Q: What is the target, and where does the binder sit?

A: It is a bacterial tetratricopeptide repeat protein, or possibly one domain of it. The site is mostly helical, with many acidic side chains around a hydrophobic patch.

Q: Here is the target: MNTLDESLHLEIEKLSEQGDALAEAGNYSDALDAYWAAYDLVPEPKTEWEATTWILVAIGDANFLGADFQAGVENLSNAMHCPNGIGNPFIHLRLGQCQLETGNLERAADELTRAYALEGEELFADDDPKYLEFLKTKITLEKPKKKPWWKF

And here is the starting minibinder, of 92 residues: SARKRFRAQLKLMSALRFFLGLLKKEGVPGLEEFEEAVKKFKENPNEETAKEALEKAKEAYEEAAKSDNKELIKEAKRRLDKVAEYYRRYLQ

Here is the predicted structure of the unmutated complex.
């Protein structure tokens, strides 16, 4: 897997950190501007770079927190196709939440199940309880949530 | 929080590879343990593999710091500081 040119990597990092600070302050629109500027600097094909993954996750999180759930579905889905995306519990959680909010109940159940299988109930603890309550209507929750993937 | 931890996991992995990449490019010796620790964190991310990766990153920095190359030492320190920062976020 390739690494970015040093000066480009530094600029991307700087923009991402600016976005993070803005998102922490609740300024999701300004955070997204910074994140998209970072994304635009990633060389083509963008889906082959590790930076694309954490930028798209940041974008999708800001989309969710700012209630742009359709954008969250698109950007978090794209993060799954980038390095280290699949199997990250937070990506599955946020994608599932965005899917639920856009009315895609089957996709929502699928993604939230994956998130729960990876990290259990604690993963849901900081968010609106409706997401875990929705999941409970779709599946029986298993006791051993930390078991290595059915690696199965 | 889970938001911060699992987002930090992605950045920590990226920062480790970026630091390792610098040291390999500059011909710093003794990187085998650092490279193996980074591979282990990639394959099985958890607190133990993250801690080992940070410890090996520190040892690799000490090798780089033996150099007369002031630019290498400065950049290696910056990248190690980023690894340490994302590691702390990962533990939260």
């Amino acid at each position: 897997m390739n690494t970015l040119d040093e000066s480009l990597h530094l600029e991307i990092e700087k923009l991402s950190e600016q976005g993070d600070a803005l998102a922490e302050a609740g300024n999701y629109s300004d955070a997204l501007d910074a994140y998209w500027a970072a994304y635009d600097l990633v060389p083509e094909p963008k889906t082959e770079w590790e930076a694309t993954t954490w930028i798209l996750v940041a974008i999708g999180d800001a989309n969710f927190l700012g209630a742009d759930f359709q954008a969250g579905v698109e950007n978090l889905s794209n993060a799954m196709h980038c390095p280290n995306g699949i199997g990250n519990p937070f990506i599955h959680l946020r994608l599932g939440q965005c899917q639920l909010e856009t009315g895609n109940l089957e996709r929502a159940a699928d993604e939230l199940t994956r998130a729960y299988a990876l990290e259990g109930e604690e993963l849901f603890a900081d968010d609106d309880p409706k997401y875990l309550e929705f999941l409970k209507t779709k599946i029986t929750l298993e006791k051993p949530k930390k078991k290595p993937w059915w690696k199965f | 929080s889970a938001r911060k931890r699992f987002r930090a996991q992605l950045k920590l992995m990226s920062a480790l590879r970026f630091f390792l990449g610098l040291l390999k490019k500059e011909g710093v010796p003794g990187l085998e343990e650092f490279e193996e620790a980074v591979k282990k964190f990639k394959e099985n991310p958890n607190e133990e593999t993250a801690k080992e990766a940070l410890e090996k990153a520190k040892e690799a920095y000490e090798e780089a710091a033996k150099s007369d190359n002031k630019e290498l030492i400065k950049e290696a320190k910056r990248r190690l500081d980023k690894v340490a920062e994302y590691y702390r976020r990962y533990l939260q």

What do the comparisons rest on?

A: Every structure and binding outcome is a prediction from a modelled interface, not a measurement. Each variant is compared with the parent sequence, the best design so far.

Q: In binder helix 1, F6 lies against target P89, F90, E119 and L123, and R17 forms a salt bridge with target E50. Would F6I+R17Y strengthen binding?

A: No, predicted binding weakens greatly. I6 keeps only P89 and F90, while Y17 touches target M1 and E50 with no salt bridge. Either loss could contribute.

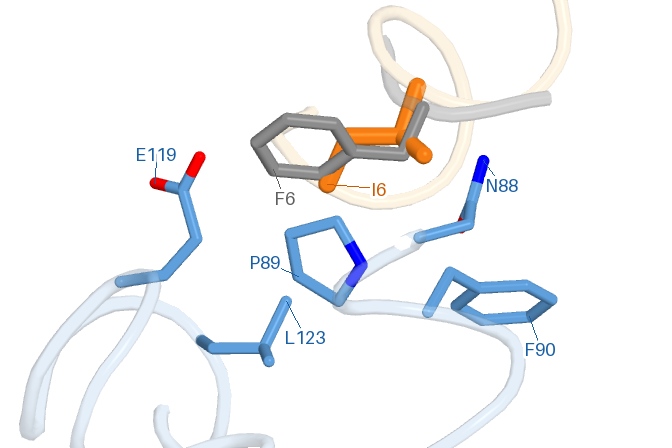
F6I beside target P89, F90, E119 and L123, with the old side chain gray, the new one orange and target residues blue. In every panel, a dashed line is a polar contact in that particular model; the text counts only contacts that most of the models share.

Q: Binder K4 grazes target E24, while R7 bridges to target D20 and D61 and touches V57, A58 and F90. How does K4T+R7A compare?

A: It is predicted to bind worse. Neither new residue holds a lasting contact. R7 has more to lose, so its replacement probably matters more.

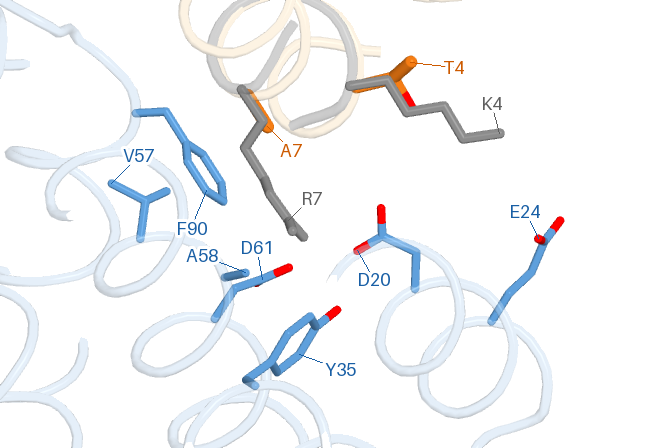
K4T+R7A with target D20, E24, D61 and F90.

Q: Binder L10 nestles among target T53, W54, V57 and N84. Would L10R make the complex more or less stable?

A: Far less stable, in the model. R10 keeps W54 and pairs with target D20, and the binder shifts position. A salt bridge apparently cannot substitute for filling this largely nonpolar spot.

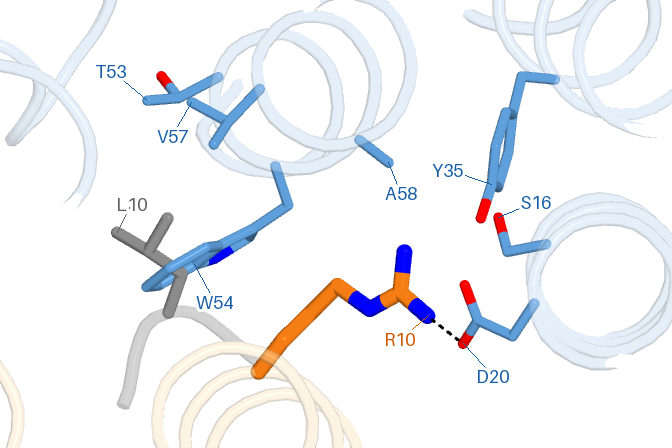
L10R with target D20, T53, W54 and V57.

Q: Binder M13 only brushes target E50 and N84. Would M13T make a poorer binder?

A: No, it is expected to be about as good. T13 is equally peripheral, which may explain the tolerance. The parent sequence keeps M13.

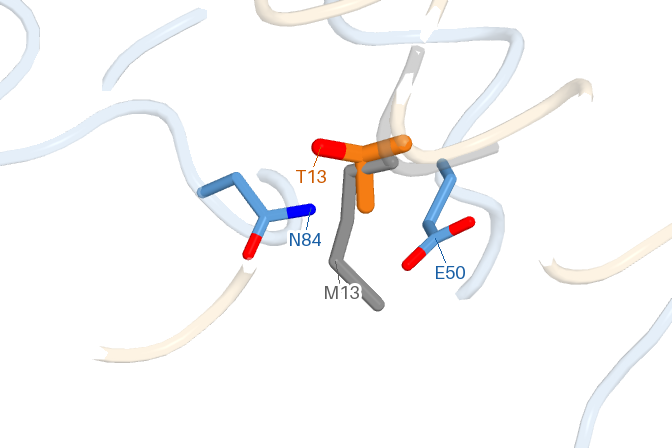
M13T with target E50 and N84.

Q: Binder K11 hydrogen-bonds to target S16, bridges to E17 and D20, and leans on W54. Is K11E worse?

A: Yes, it is computed to be worse. E11 still touches W54, but loses the polar bonds and puts a negative charge near D20, which probably repels it.

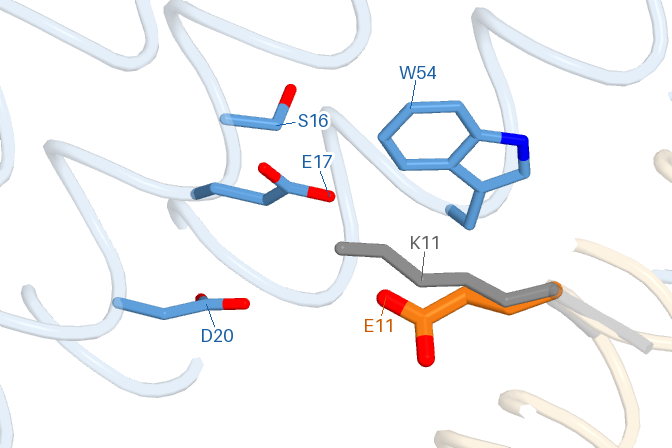
K11E with target S16, E17, D20 and W54.

Q: Binder F6 also makes a backbone hydrogen bond to target N88. Does F6I alone raise binding?

A: It doesn't; it sharply lowers predicted binding. I6 touches target P89, F90 and E119 but loses L123 and the N88 bond. This replacement is damaging without R17Y, perhaps because branched isoleucine fits poorly where a flat ring lies.

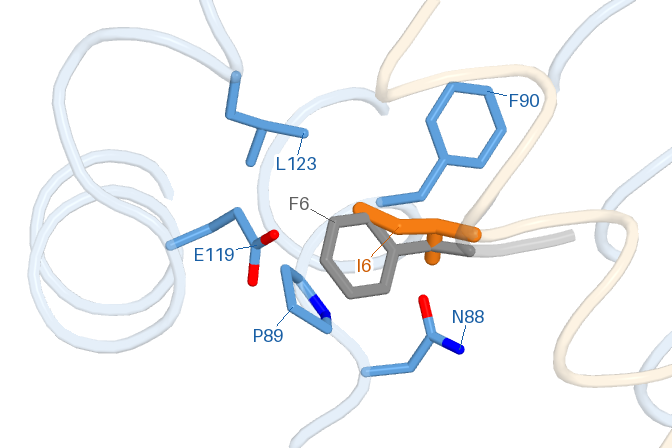
F6I with target N88, P89, F90, E119 and L123.

Q: Next to the peripheral M13, binder S14 touches and hydrogen-bonds to target W54. Would M13H+S14H strengthen binding?

A: No, it is predicted to weaken greatly. Yet H13 bonds to target N84, and H14 keeps the W54 bond while adding target E50 and A51. Binder R7 loses target V57, but the contacts do not explain so large a drop.

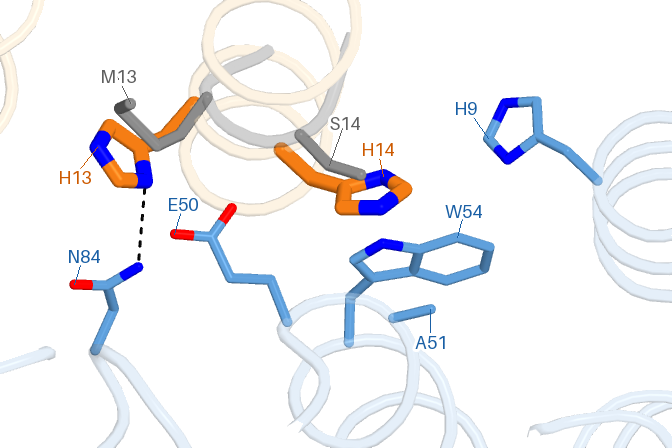
M13H+S14H with target E50, A51, W54 and N84.

Q: Binder F18, in helix 1, rests against target H9. How does F18L compare?

A: It binds comparably in the model and is not kept. L18 reaches target L4 as well as H9, so a ring seems unnecessary here.

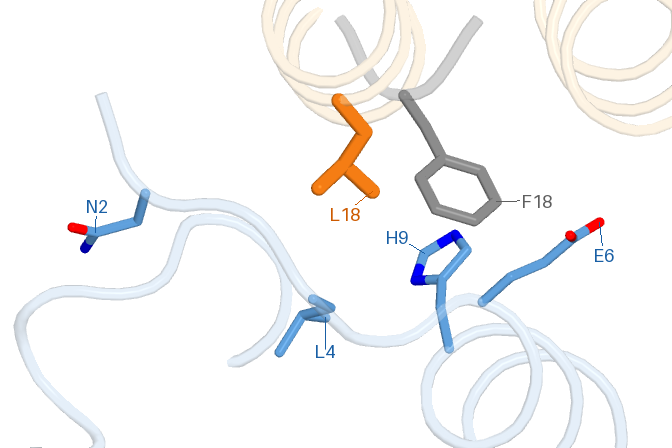
F18L with target L4 and H9.

Q: Binder R17 pairs with target E50, and K42, in binder helix 2, hydrogen-bonds to target N84. Is the complex more or less stable with R17L+K42D?

A: Less stable, by prediction. L17 touches target M1 and E50 without a salt bridge, and D42 loses the N84 bond. Removing positive charge near an acidic surface may hurt, though the two effects cannot be separated.

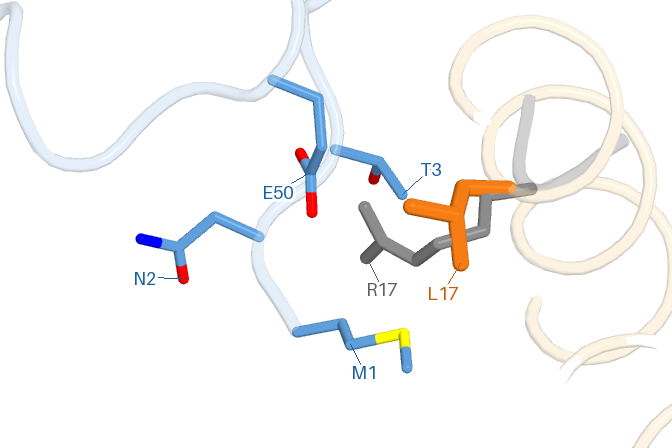
R17L with target M1 and E50.

Q: Binder F6 covers the patch around target F90, and R89, in binder helix 4, bridges to target E17. Would F6N+R89H make a poorer binder?

A: Yes, a poorer one is predicted. N6 hydrogen-bonds to target E119 but gives up F90 and L123, while H89 has no persistent partner. Both lost packing and the lost bridge may count.

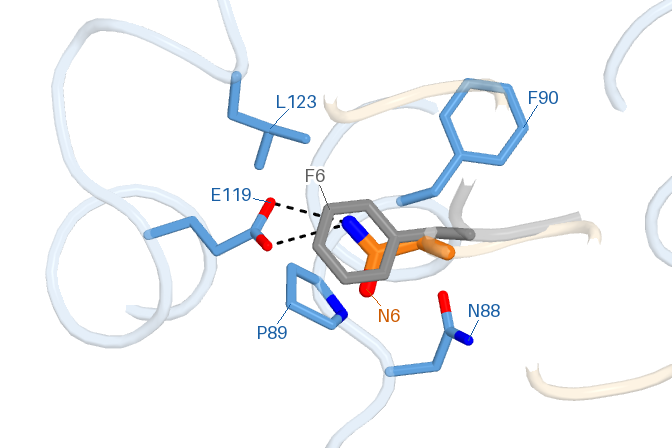
F6N with target N88, F90, E119 and L123.

Q: Binder F6 touches target E119, and E75, in binder helix 4, sits against the like-charged target E6. Is F6Y+E75R worse?

A: No, it is predicted to be better, and becomes the parent sequence. Y6 keeps a ring and adds a hydrogen bond to E119, while R75 turns a likely repulsion into a salt bridge with E6. Either or both could supply the gain.

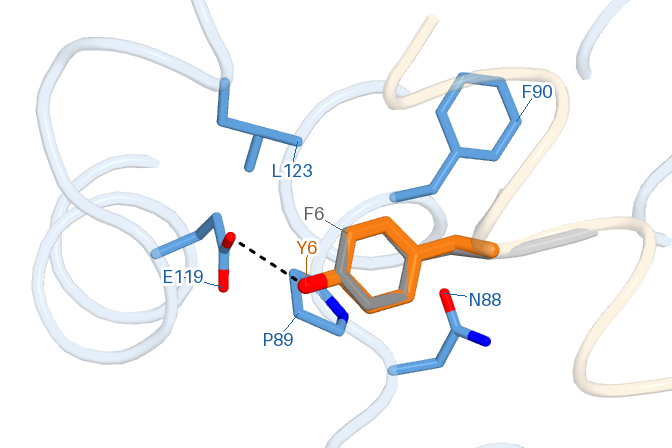
F6Y with target N88, P89 and E119.

Q: In this parent sequence, binder L10 still meets target T53, W54, V57 and N84. Does L10F raise binding?

A: It doesn't; modelled binding falls. F10 trades T53 and N84 for target N88 and I91, and binder Y6 loses its backbone bond to N88. The ring may be too bulky to sit as leucine does.

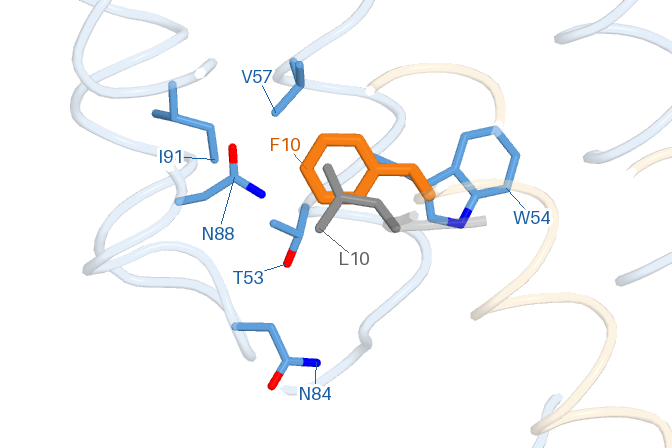
L10F with target W54, V57, N88 and I91.

Q: Binder L10 occupies that same spot, while K82, in binder helix 4, skims target E13. Would L10I+K82M strengthen binding?

A: No, it is expected to weaken greatly. I10 keeps only target W54 and V57, binder Y6 again loses its backbone bond, and M82 stays marginal. Isoleucine's different branching is the likelier cause, though it is not isolated.

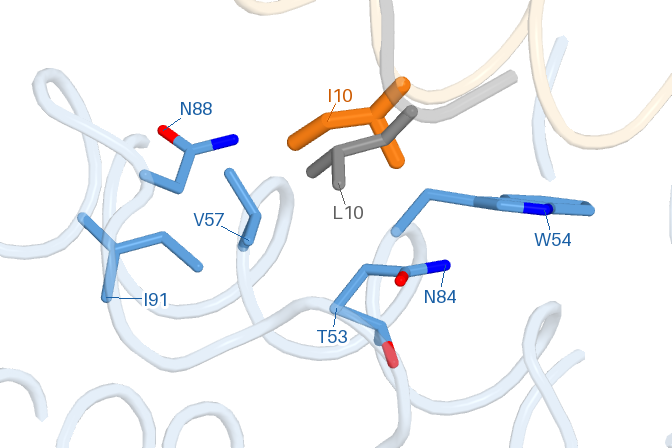
L10I with target T53, W54, V57 and N84.

Q: Binder Y86, in helix 4, scarcely reaches target E13 and E17. How does Y86F compare?

A: Predicted binding is comparable, and Y86 stays. F86 merely grazes E17, so the hydroxyl appears to add little.

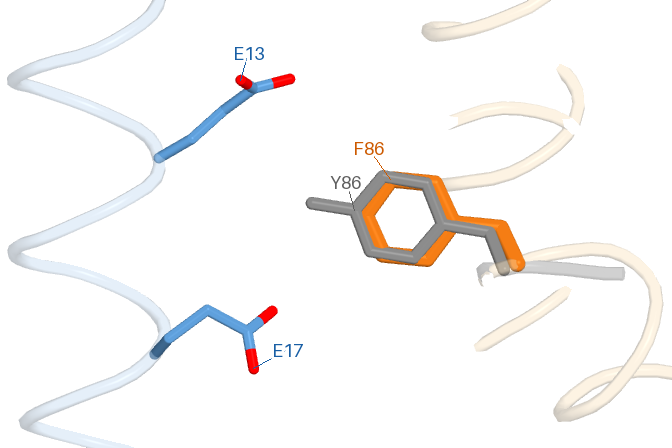
Y86F with target E13 and E17.

Q: Binder R7 bridges to target D20 and D61, and binder K42 bonds to target N84. Would R7N+K42N make the complex more or less stable?

A: Less stable, as computed. N7 falls out of contact and N42 hardly reaches N84. As with K4T+R7A, this suggests a need for a long, positive side chain at position 7, though neither variant changes it alone.

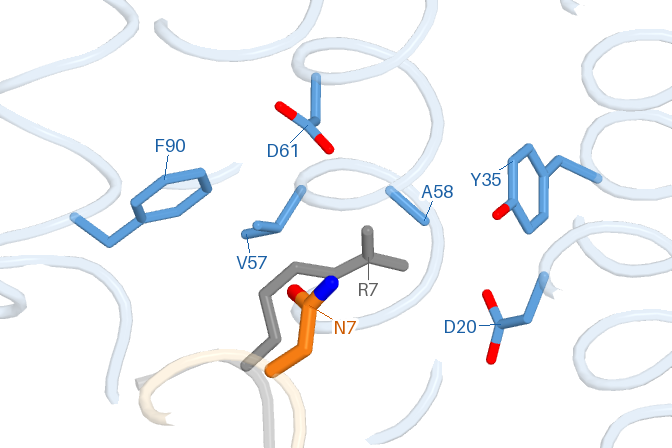
R7N with target D20, A58, D61 and F90.

Q: Suppose L10Y replaced the leucine beside target T53, W54, V57 and N84. Would the binder be poorer?

A: Yes, poorer in the prediction. Y10 hydrogen-bonds to target N88 but keeps only W54 of those partners. Binder Y6 and S14 lose their bonds to N88 and W54 respectively, so the larger side chain probably disturbs its neighbours.

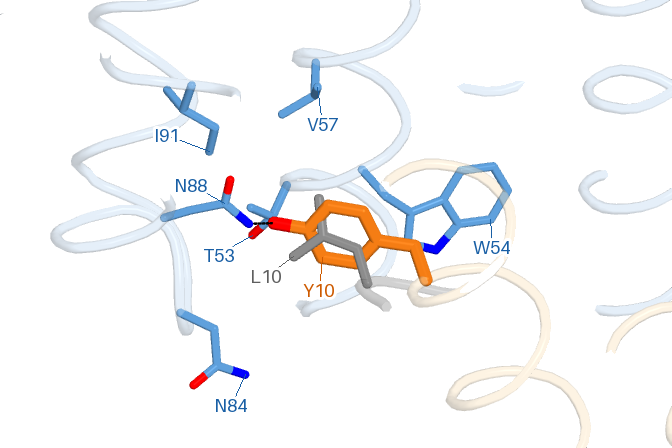
L10Y with target W54, V57 and N88.

Q: Binder R17 lies along target E50 in a salt bridge. Is R17S worse?

A: No, it is predicted to be better, and joins the parent sequence. S17 hydrogen-bonds to E50, binder K42 switches from target N84 to a salt bridge with E50, and binder M13 settles against N84. The small polar residue may make room for this rearrangement.

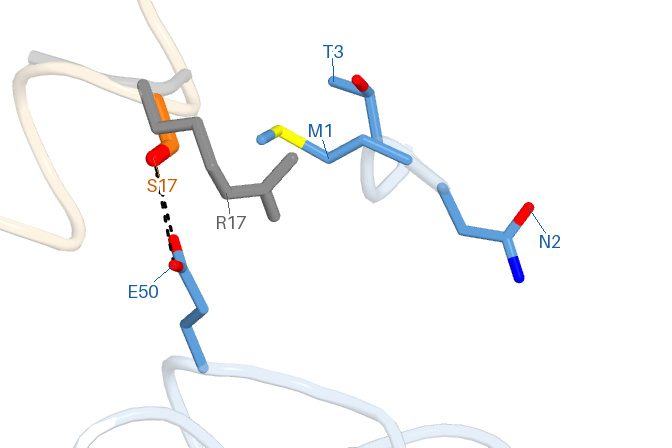
R17S with target M1 and E50.

Q: Binder K11 still engages target S16, E17, D20 and W54. Does K11M raise binding?

A: It doesn't; predicted binding drops. M11 keeps only W54, and binder R3 and R7 lose bridges to target E24 and D61 respectively. Since neutral and acidic replacements both fare worse, lysine's positive charge seems to matter.

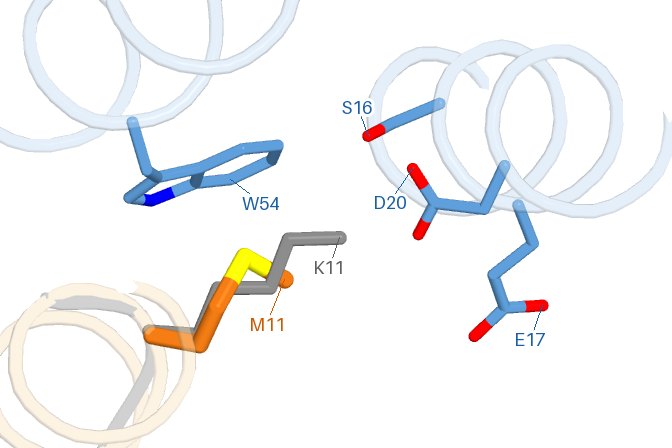
K11M with target S16, E17, D20 and W54.

Q: Which design is best overall?

A: The one carrying F6Y+R17S+E75R, which has a confidently modelled interface and is predicted to bind far better than the start: SARKRYRAQLKLMSALSFFLGLLKKEGVPGLEEFEEAVKKFKENPNEETAKEALEKAKEAYEEAAKSDNKELIKRAKRRLDKVAEYYRRYLQ

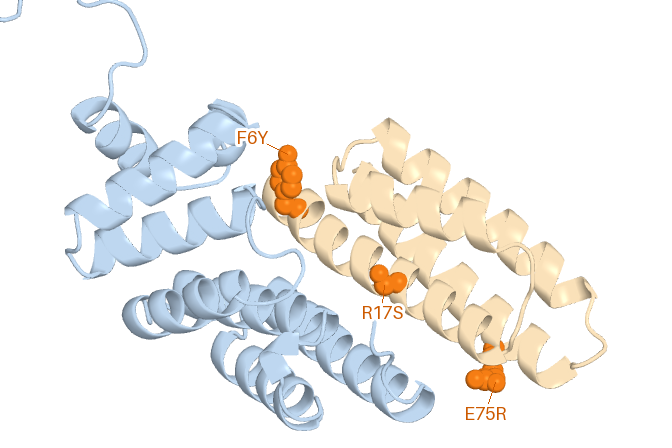
The whole final complex, target pale blue and binder pale orange, with the side chains of F6Y+R17S+E75R as orange spheres.

Q: What does this target want from a binder?

A: The predictions favor an interface carried by binder helix 1. Position 6 suits an aromatic ring against target P89 and F90, with tyrosine also able to bond to E119. Position 10 prefers leucine against target W54 and V57. Long, positive side chains at 7 and 11 meet target E17, D20 and D61. Small polar serine suits position 17 near target E50, and probably 14 beside W54. From helix 4, arginine at 75 complements target E6, though its benefit appears only together with F6Y.

Binder positions 13, 18 and 86 tolerate threonine, leucine and phenylalanine respectively. The predictions disfavor isoleucine at 6, charge or rings at 10, and loss of the positive charge at 11 and probably 7. Added contacts are not enough if they displace this central packing.